# Tuning a minibinder against a DUF4265 protein

The starting design is a 72-residue minibinder that lies against a DUF4265 domain-containing protein from Nocardia.

Target sequence: MANLEPYGFPGTLEQLWLERQGEDTFKVSCIPFRVYGLALGDRVRLDPADQQVTELLEKSEHRVIRILLLPTLSDDEATQLHGAIDRAITQSHLKSEWSGDRHIAIDLPPDRDLDTVWALIRDAAKDRMIAWEWGDVEQFQPGDVK

Starting design: REVAFVRIGDGTASIYFELVEDAEYLDDGYVLVTVRINGEVVRVRVPRRDFETARRRHEEEPERYRIQGELQ

Structure prediction before any mutation:
Amino acid sequence: MANLEPYGFPGTLEQLWLERQGEDTFKVSCIPFRVYGLALGDRVRLDPADQQVTELLEKSEHRVIRILLLPTLSDDEATQLHGAIDRAITQSHLKSEWSGDRHIAIDLPPDRDLDTVWALIRDAAKDRMIAWEWGDVEQFQPGDVK
Amino acid sequence: REVAFVRIGDGTASIYFELVEDAEYLDDGYVLVTVRINGEVVRVRVPRRDFETARRRHEEEPERYRIQGELQ
């Protein structure tokens, strides 16, 4: 599964945290949830008039994995899977951010061992418990509504 | 650190809990959240459970928890 939009996440206004690196250049300092083609550590340009990210200047080597725990799971099932995901992330020394109890974005540094996290994703997707995607299935398109 | 935005569409918003300025609990199981973006007030309708989870977890680890919902 490589697209979460059918699960109720149509186009969005997404807030990011940035760290300034120059006059109009910044580094992404969070794990993007919805935008495609941006990841932790990417260098971007910001329009100061409206604080919109206008340009991707340089990719970091980080990637993002996004997981949505499907609505067909009961609250107890979602809680158990949430815990299993958190444990896999902790064992792999990865960073993550959650929105609610069912939507997570995971930062993947270059050369990090994915075996534990990937096994969980594959099994949960096979059992139709989650949808998941890479955050870079599309290139970054500033201000582009699709 | 600085706040920035990417507009991918205009139906929903995904923002960090830290930006919430006000919250009004509605009778239908949603919370109407008020945030300020570029000096303008924006309202986001968030499922109550998701909002309360974010509030609780934000107290433990600020900066890591988002809310998502419909723009009003």

The binder's first two strands make backbone hydrogen bonds along the target stretch from Thr12 to Leu18. Its helix meets target Asp75, His82, Gly100 and Asp101, while binder Arg66 and Gln68 reach the region around target Phe33, Glu97 and Ser99. All structures and binding effects described here are predicted, not measured.

Each step mutates the binder and is compared with the working design, the best one so far. Mutations are carried forward only when they improve on it.

## The paired strands and their flanks

Problem: What happens with asparagine in place of Ile8 and serine in place of Tyr16?

Solution: The variant is a far poorer predicted binder. In the binder's loop, Asn8 keeps the backbone bond to target Thr12 but loses isoleucine's packing against Thr12, Arg34 and Val35. On the second strand, Ser16 still touches target Trp17 but no longer reaches Glu97. Either loss could matter.

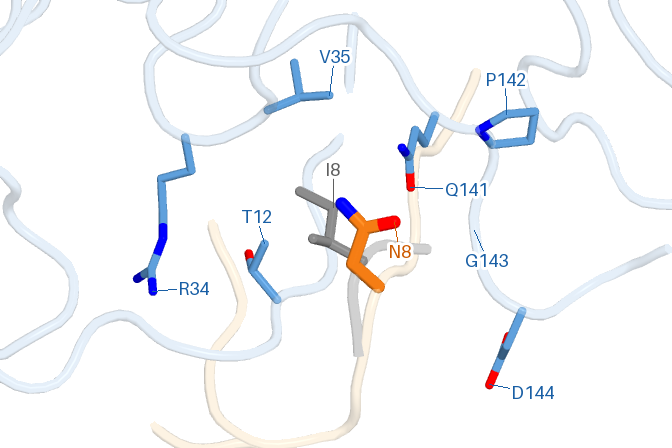
Asparagine in place of Ile8 near target Thr12, Arg34 and Val35, with the old side chain gray, the new one orange and the target blue. Here and below, any dashes link polar atoms that lie close in one sampled model; some don't hold up in repeat predictions, and the text doesn't count them.

Problem: How does serine in place of Tyr16 fare alongside valine in place of Arg66?

Solution: The pair is predicted to diminish binding sharply. Ser16 hydrogen-bonds to target Gln15 and Trp17 but again misses Glu97. Val66 rests against target Phe33 and Ser99, yet cannot replace arginine's salt bridges to Glu14 and Glu97. Leaving those acids without their partner is a plausible cost.

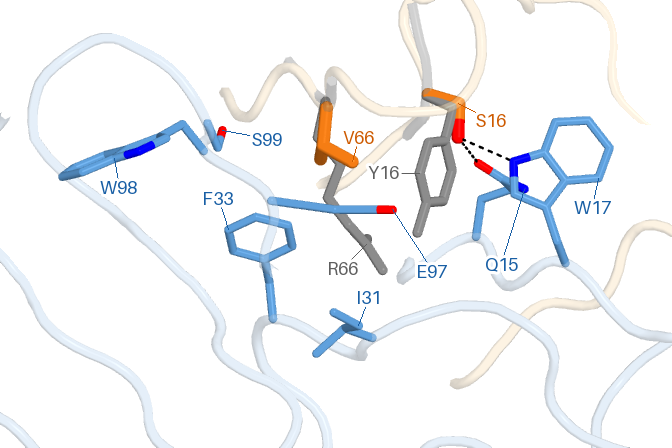
Valine in place of Arg66 and serine in place of Tyr16, with target Gln15, Trp17, Phe33 and Glu97.

Problem: What follows from isoleucine in place of Thr12 and leucine in place of Ile67?

Solution: This variant is far inferior by the score, and no reliable complex emerges. Binder Thr12 hydrogen-bonds to the target's own Thr12, and isoleucine lacks its hydroxyl. Binder Ile67 only grazes target Ser99. The old contacts cannot establish which change is responsible.

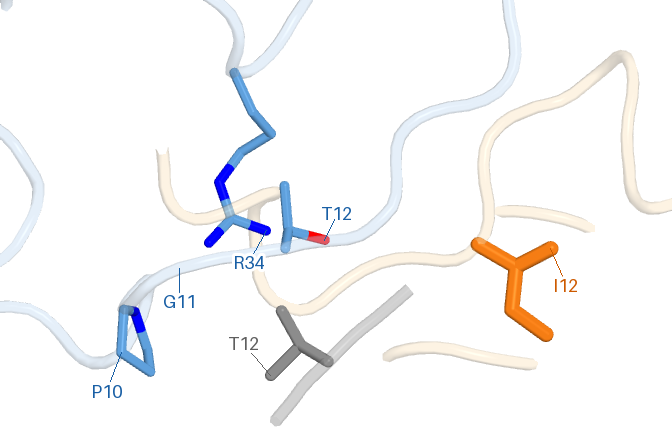
Isoleucine in place of binder Thr12, overlaid on the earlier pose beside target Pro10, Gly11, Thr12 and Arg34.

Problem: What about proline in place of Gly11 and isoleucine in place of Tyr65?

Solution: Together they are predicted to be strongly deleterious, leaving the binder's placement uncertain. Binder Gly11 has little target contact, but proline may restrict the turn it occupies. Isoleucine removes the aromatic ring that binder Tyr65 lays against target Trp98.

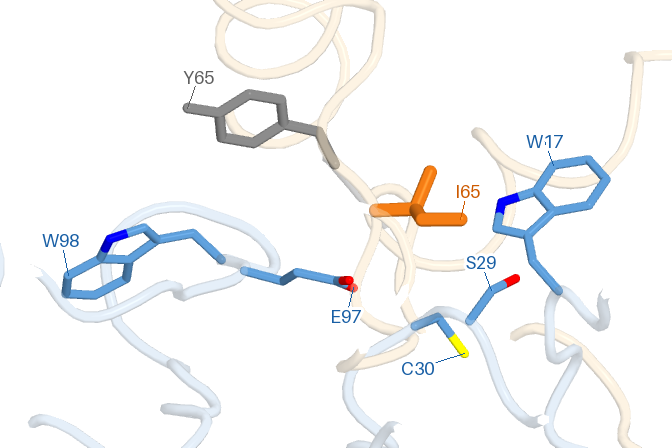
Isoleucine in place of Tyr65, overlaid on the earlier pose near target Glu97 and Trp98.

Problem: What is the effect of tryptophan in place of Arg7 and glutamate in place of Ser14?

Solution: Predicted binding is greatly diminished, with no dependable docking. Binder Arg7 only brushes the target, whereas Ser14 pairs with the backbone of target Leu13 and Gln15 and sits against Glu14. A glutamate there might crowd the pairing and repel that acid, though the bulky tryptophan could also contribute.

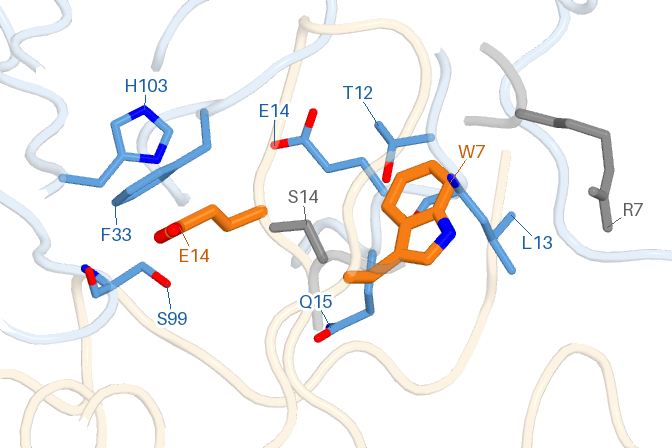
Tryptophan in place of Arg7 and glutamate in place of Ser14, overlaid on the earlier pose beside target Leu13, Glu14 and Gln15.

Problem: How does the design respond to arginine in place of Val6 and threonine in place of Asn38?

Solution: It becomes a poorer predicted binder. Val6 fits among target Leu16, Val35, Val53 and Phe140. Arginine keeps the backbone pairing but loses Leu16 and Val53, and its charge probably suits this oily patch badly. Binder Thr38 also trades a hydrogen bond to the target Asp50 backbone for contact with Gln51.

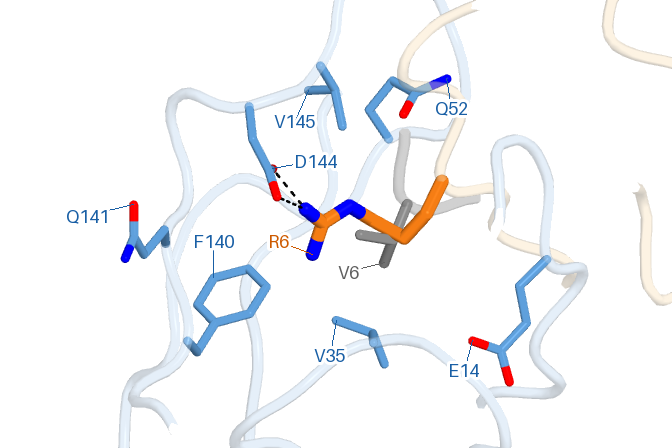
Arginine in place of Val6, with target Glu14, Val35 and Phe140.

Problem: What comes of asparagine in place of Ser14 and valine in place of Leu19?

Solution: The combination is predicted to be highly deleterious, and the complex cannot be modelled with confidence. Asparagine adds bulk where binder Ser14 lies close to the target strand. Valine shortens the loop side chain that covers target Gln15 and Trp17. Either might unsettle the fit.

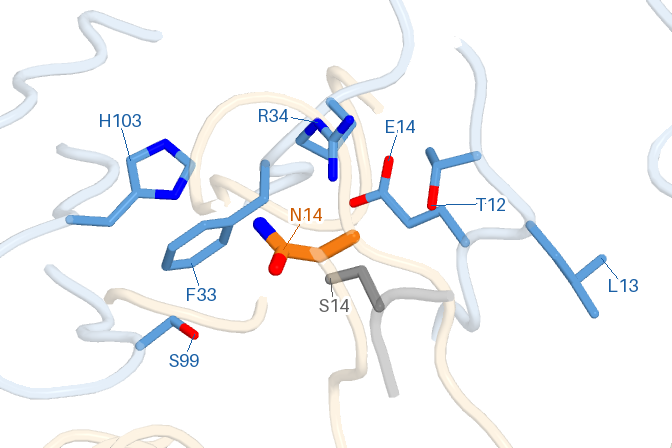
Asparagine in place of Ser14, overlaid on the earlier pose near target Leu13, Glu14 and Phe33.

## Around target Gln15 and Trp17

Problem: What happens with serine in place of Val3 and histidine in place of Tyr16?

Solution: The variant is a better predicted binder and becomes the working design. Ser3 hydrogen-bonds to target Gln15 while staying against Trp17. His16 retains tyrosine's contacts, including Glu97, adds hydrogen bonds to Gln15 and Trp17, and touches Cys30. A compact polar ring seems well matched here, but the two mutations share the credit.

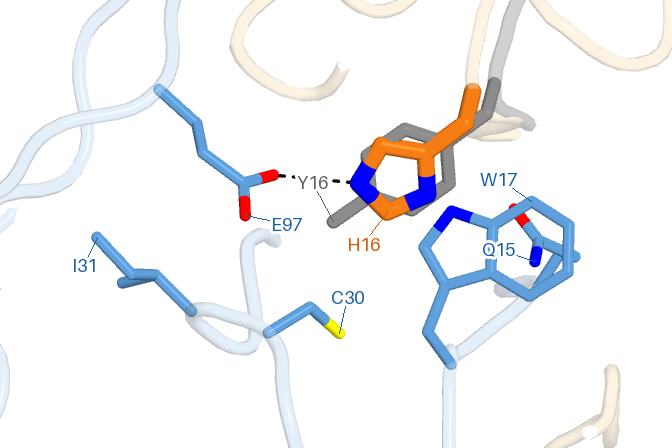
Histidine in place of Tyr16, with target Gln15, Trp17, Cys30 and Glu97.

Problem: What about valine in place of Ser3, together with valine in place of Leu19?

Solution: The result is far inferior by the score and has no trustworthy pose. Binder position 3 gives up the hydroxyl that bonds to target Gln15. Since the starting design docks with Val3, suspicion falls more on Val19, which may be too short to cover target Gln15 and Trp17.

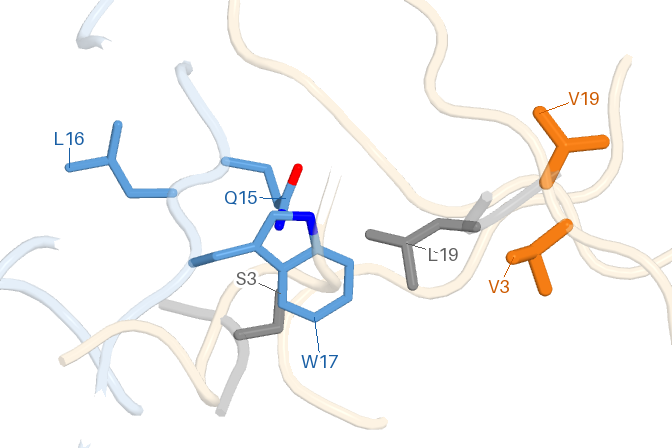
Valine in place of both Ser3 and Leu19, overlaid on the earlier pose beside target Gln15, Leu16 and Trp17.

## The first strand and nearby loops

Problem: How do tyrosine in place of Phe5 and isoleucine in place of Thr12 fare?

Solution: They are predicted to diminish binding greatly, and the docking is unresolved. Binder Phe5 lies against target Leu13 and Gln15 while its backbone pairs with Gln51 and Val53, so an added hydroxyl may be hard to accommodate. Ile12 also forfeits threonine's side-chain hydrogen bonding near target Thr12 and Arg34.

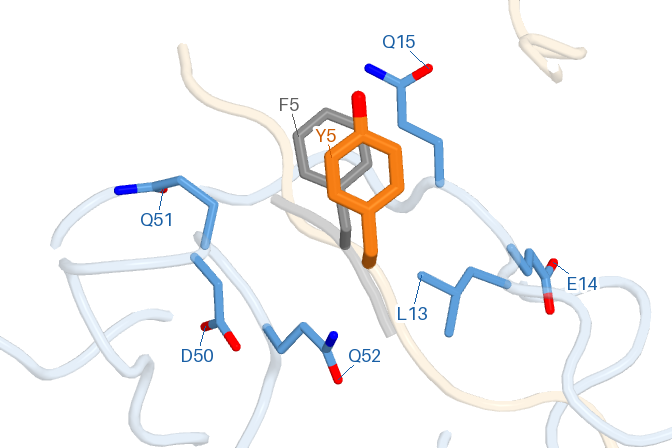
Tyrosine in place of Phe5, with target Leu13, Gln15 and Gln51.

Problem: What follows from asparagine in place of Ile8 with isoleucine in place of Thr12?

Solution: This is a much poorer predicted binder, without a convincing pose. In the working design, Ile8 touches target Leu13, and binder Thr12 hydrogen-bonds to target Thr12 and Arg34. The mutations swap nonpolar and polar character across the turn, and this background apparently does not support the exchange.

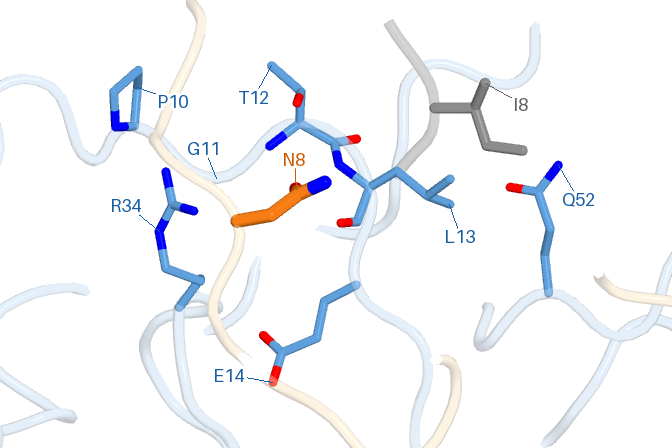
Asparagine in place of Ile8, overlaid on the earlier pose near target Thr12, Leu13 and Arg34.

Problem: What is the effect of isoleucine in place of Phe5 and glutamine in place of Arg49?

Solution: The pair is predicted to be severely deleterious, with no secure placement. Isoleucine removes the flat ring lying on target Leu13 and Gln15. On the binder's helix, glutamine removes the charge that pairs with target Asp75 and Asp101. Their separate costs are unknown.

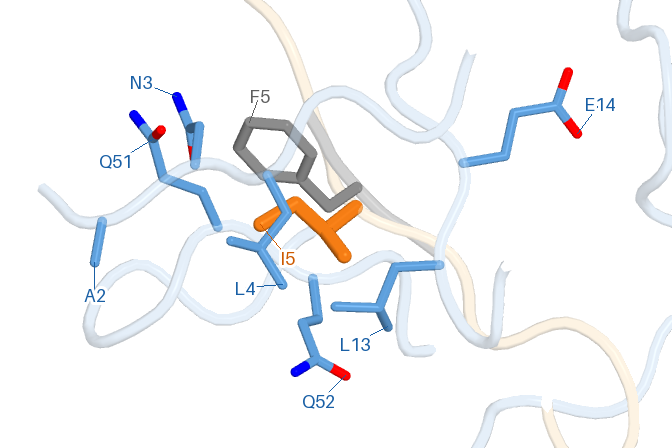
Isoleucine in place of Phe5, with target Leu13, Glu14 and Gln51.

Problem: What comes of isoleucine in place of Glu2 and methionine in place of Leu19?

Solution: These mutations are predicted to boost binding, and both join the working design. Ile2 gives up a salt bridge to target Arg20 but keeps the backbone pairing and nestles against Leu18 as well as Phe26. Met19 preserves contact with target Gln15 and Trp17. Better nonpolar packing is a reasonable explanation, though neither change is tested alone.

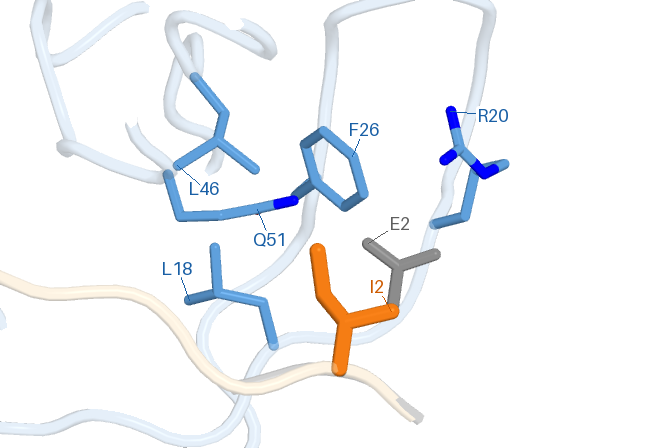
Isoleucine in place of Glu2, with target Leu18, Arg20 and Phe26.

Problem: How does the design respond to arginine in place of Ile2 and proline in place of Met19?

Solution: It is far inferior by the score, and its position on the target becomes doubtful. Arginine brings a positive charge to the patch at target Leu18 and Phe26, near Arg20. Proline constrains the binder's loop and probably cannot span target Gln15 and Trp17.

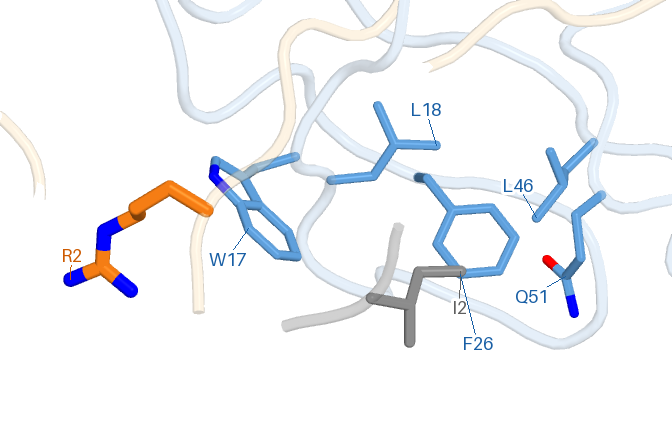
Arginine in place of Ile2, overlaid on the earlier pose beside target Leu18, Phe26 and Leu46.

Problem: With Ile2 and Met19 present, what happens with asparagine in place of Ile8 and isoleucine in place of Thr12?

Solution: The pair is now predicted to be beneficial and is carried forward. Asn8 hydrogen-bonds to the backbone of target Gly143. Ile12 exchanges polar contacts around target Gly11 and Thr12 for packing against Phe9 and Arg34, while staying paired with Leu13. The same mutations fare badly before Ile2 and Met19 arrive, so context matters, although the contacts do not show why.

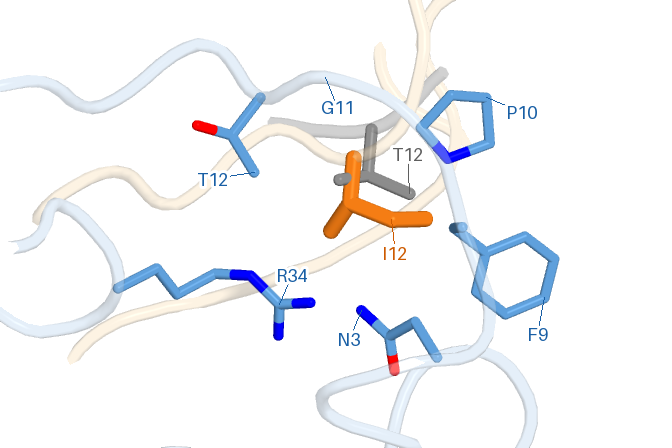
Isoleucine in place of binder Thr12, with target Phe9, Thr12 and Arg34.

## The outer contacts

Problem: What about aspartate in place of Asn38 and isoleucine in place of Thr53?

Solution: The pair is predicted to be neutral, so the working design stands. Asp38 stays against target Asp50 but loses a hydrogen bond to the Ala49 backbone. Ile53 touches target Asp101 as well as Gly100, and binder Arg49 switches its salt bridge from Asp75 to Asp101. These changes may offset each other.

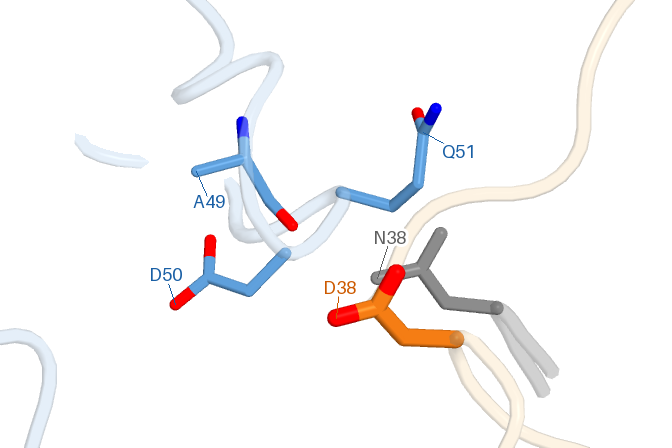
Aspartate in place of Asn38, with target Ala49, Asp50 and Gln51.

Problem: How do aspartate in place of Glu18 and phenylalanine in place of Tyr30 fare?

Solution: The variant is about equal by the score and is not kept. Asp18 touches target Trp17 as glutamate does. Binder Tyr30 has no consistent target contact, and phenylalanine merely skims Asn3 and Tyr7. Both mutations are conservative, which may explain the tolerance.

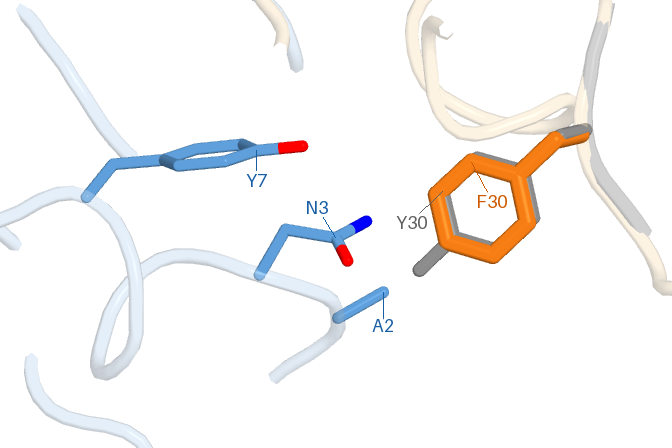
Phenylalanine in place of Tyr30, with target Ala2, Asn3 and Tyr7.

Problem: What follows from histidine in place of Arg7 and glutamate in place of Gln68?

Solution: The variant is a far poorer predicted binder, with no reliable arrangement on the target. Binder Arg7 by now rests on target Leu13 and pairs with the Asp144 backbone. Gln68 hydrogen-bonds to target Arg34, Ser99 and His103. Glutamate's side chain cannot donate hydrogen bonds, which may disrupt that network, but His7 could also be responsible.

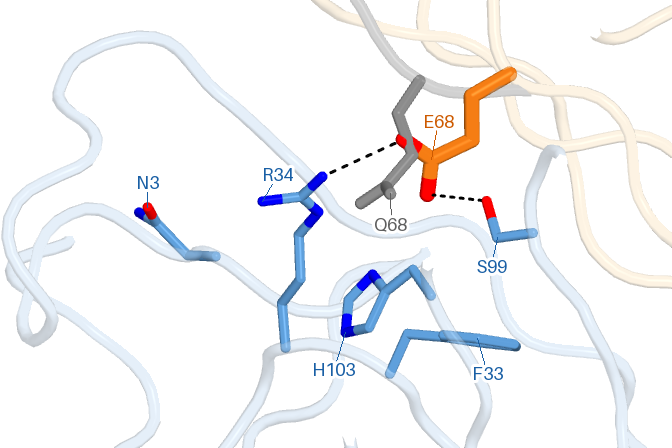
Glutamate in place of Gln68, overlaid on the earlier pose near target Arg34, Ser99 and His103.

## What the target wants

The best design carries Ile2, Ser3, Asn8, Ile12, His16 and Met19. It is a far better predicted binder than the starting design, and its interface is modelled with confidence.

Final design: RISAFVRNGDGIASIHFEMVEDAEYLDDGYVLVTVRINGEVVRVRVPRRDFETARRRHEEEPERYRIQGELQ

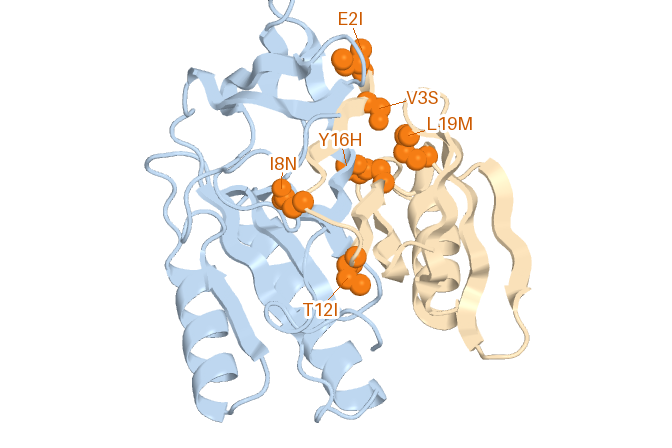
The final complex, with the target pale blue, the binder pale orange and side chains that differ from the start shown as orange spheres.

Because the mutations come in pairs, preferences at single positions are inferences. The predictions favor a binder whose strands pair with the target from Thr12 to Leu18. Along those strands, they favor nonpolar Ile2 against target Phe26, aromatic Phe5 over Leu13, compact Val6 among Val35, Val53 and Phe140, and a small serine at binder position 14.

Around target Gln15 and Trp17, they favor hydrogen bonding from binder Ser3 and His16, with the histidine also reaching Glu97, and a long nonpolar side chain at position 19. Binder Asn8 and Ile12 are favored only as a pair, and only with Ile2 and Met19 present.

Farther out, the predictions favor keeping binder Arg66 against target Glu14 and Glu97, Tyr65 on Trp98, Arg49 near Asp75 and Asp101, and Gln68 among Arg34, Ser99 and His103. Binder positions 18, 30, 38 and 53 allow some latitude. Changes to avoid, judging by the modelled variants, are arginine at binder positions 2 or 6, replacing Phe5 or Arg7, larger residues at 14, serine at 16, valine or proline at 19, and proline in the turn at 11.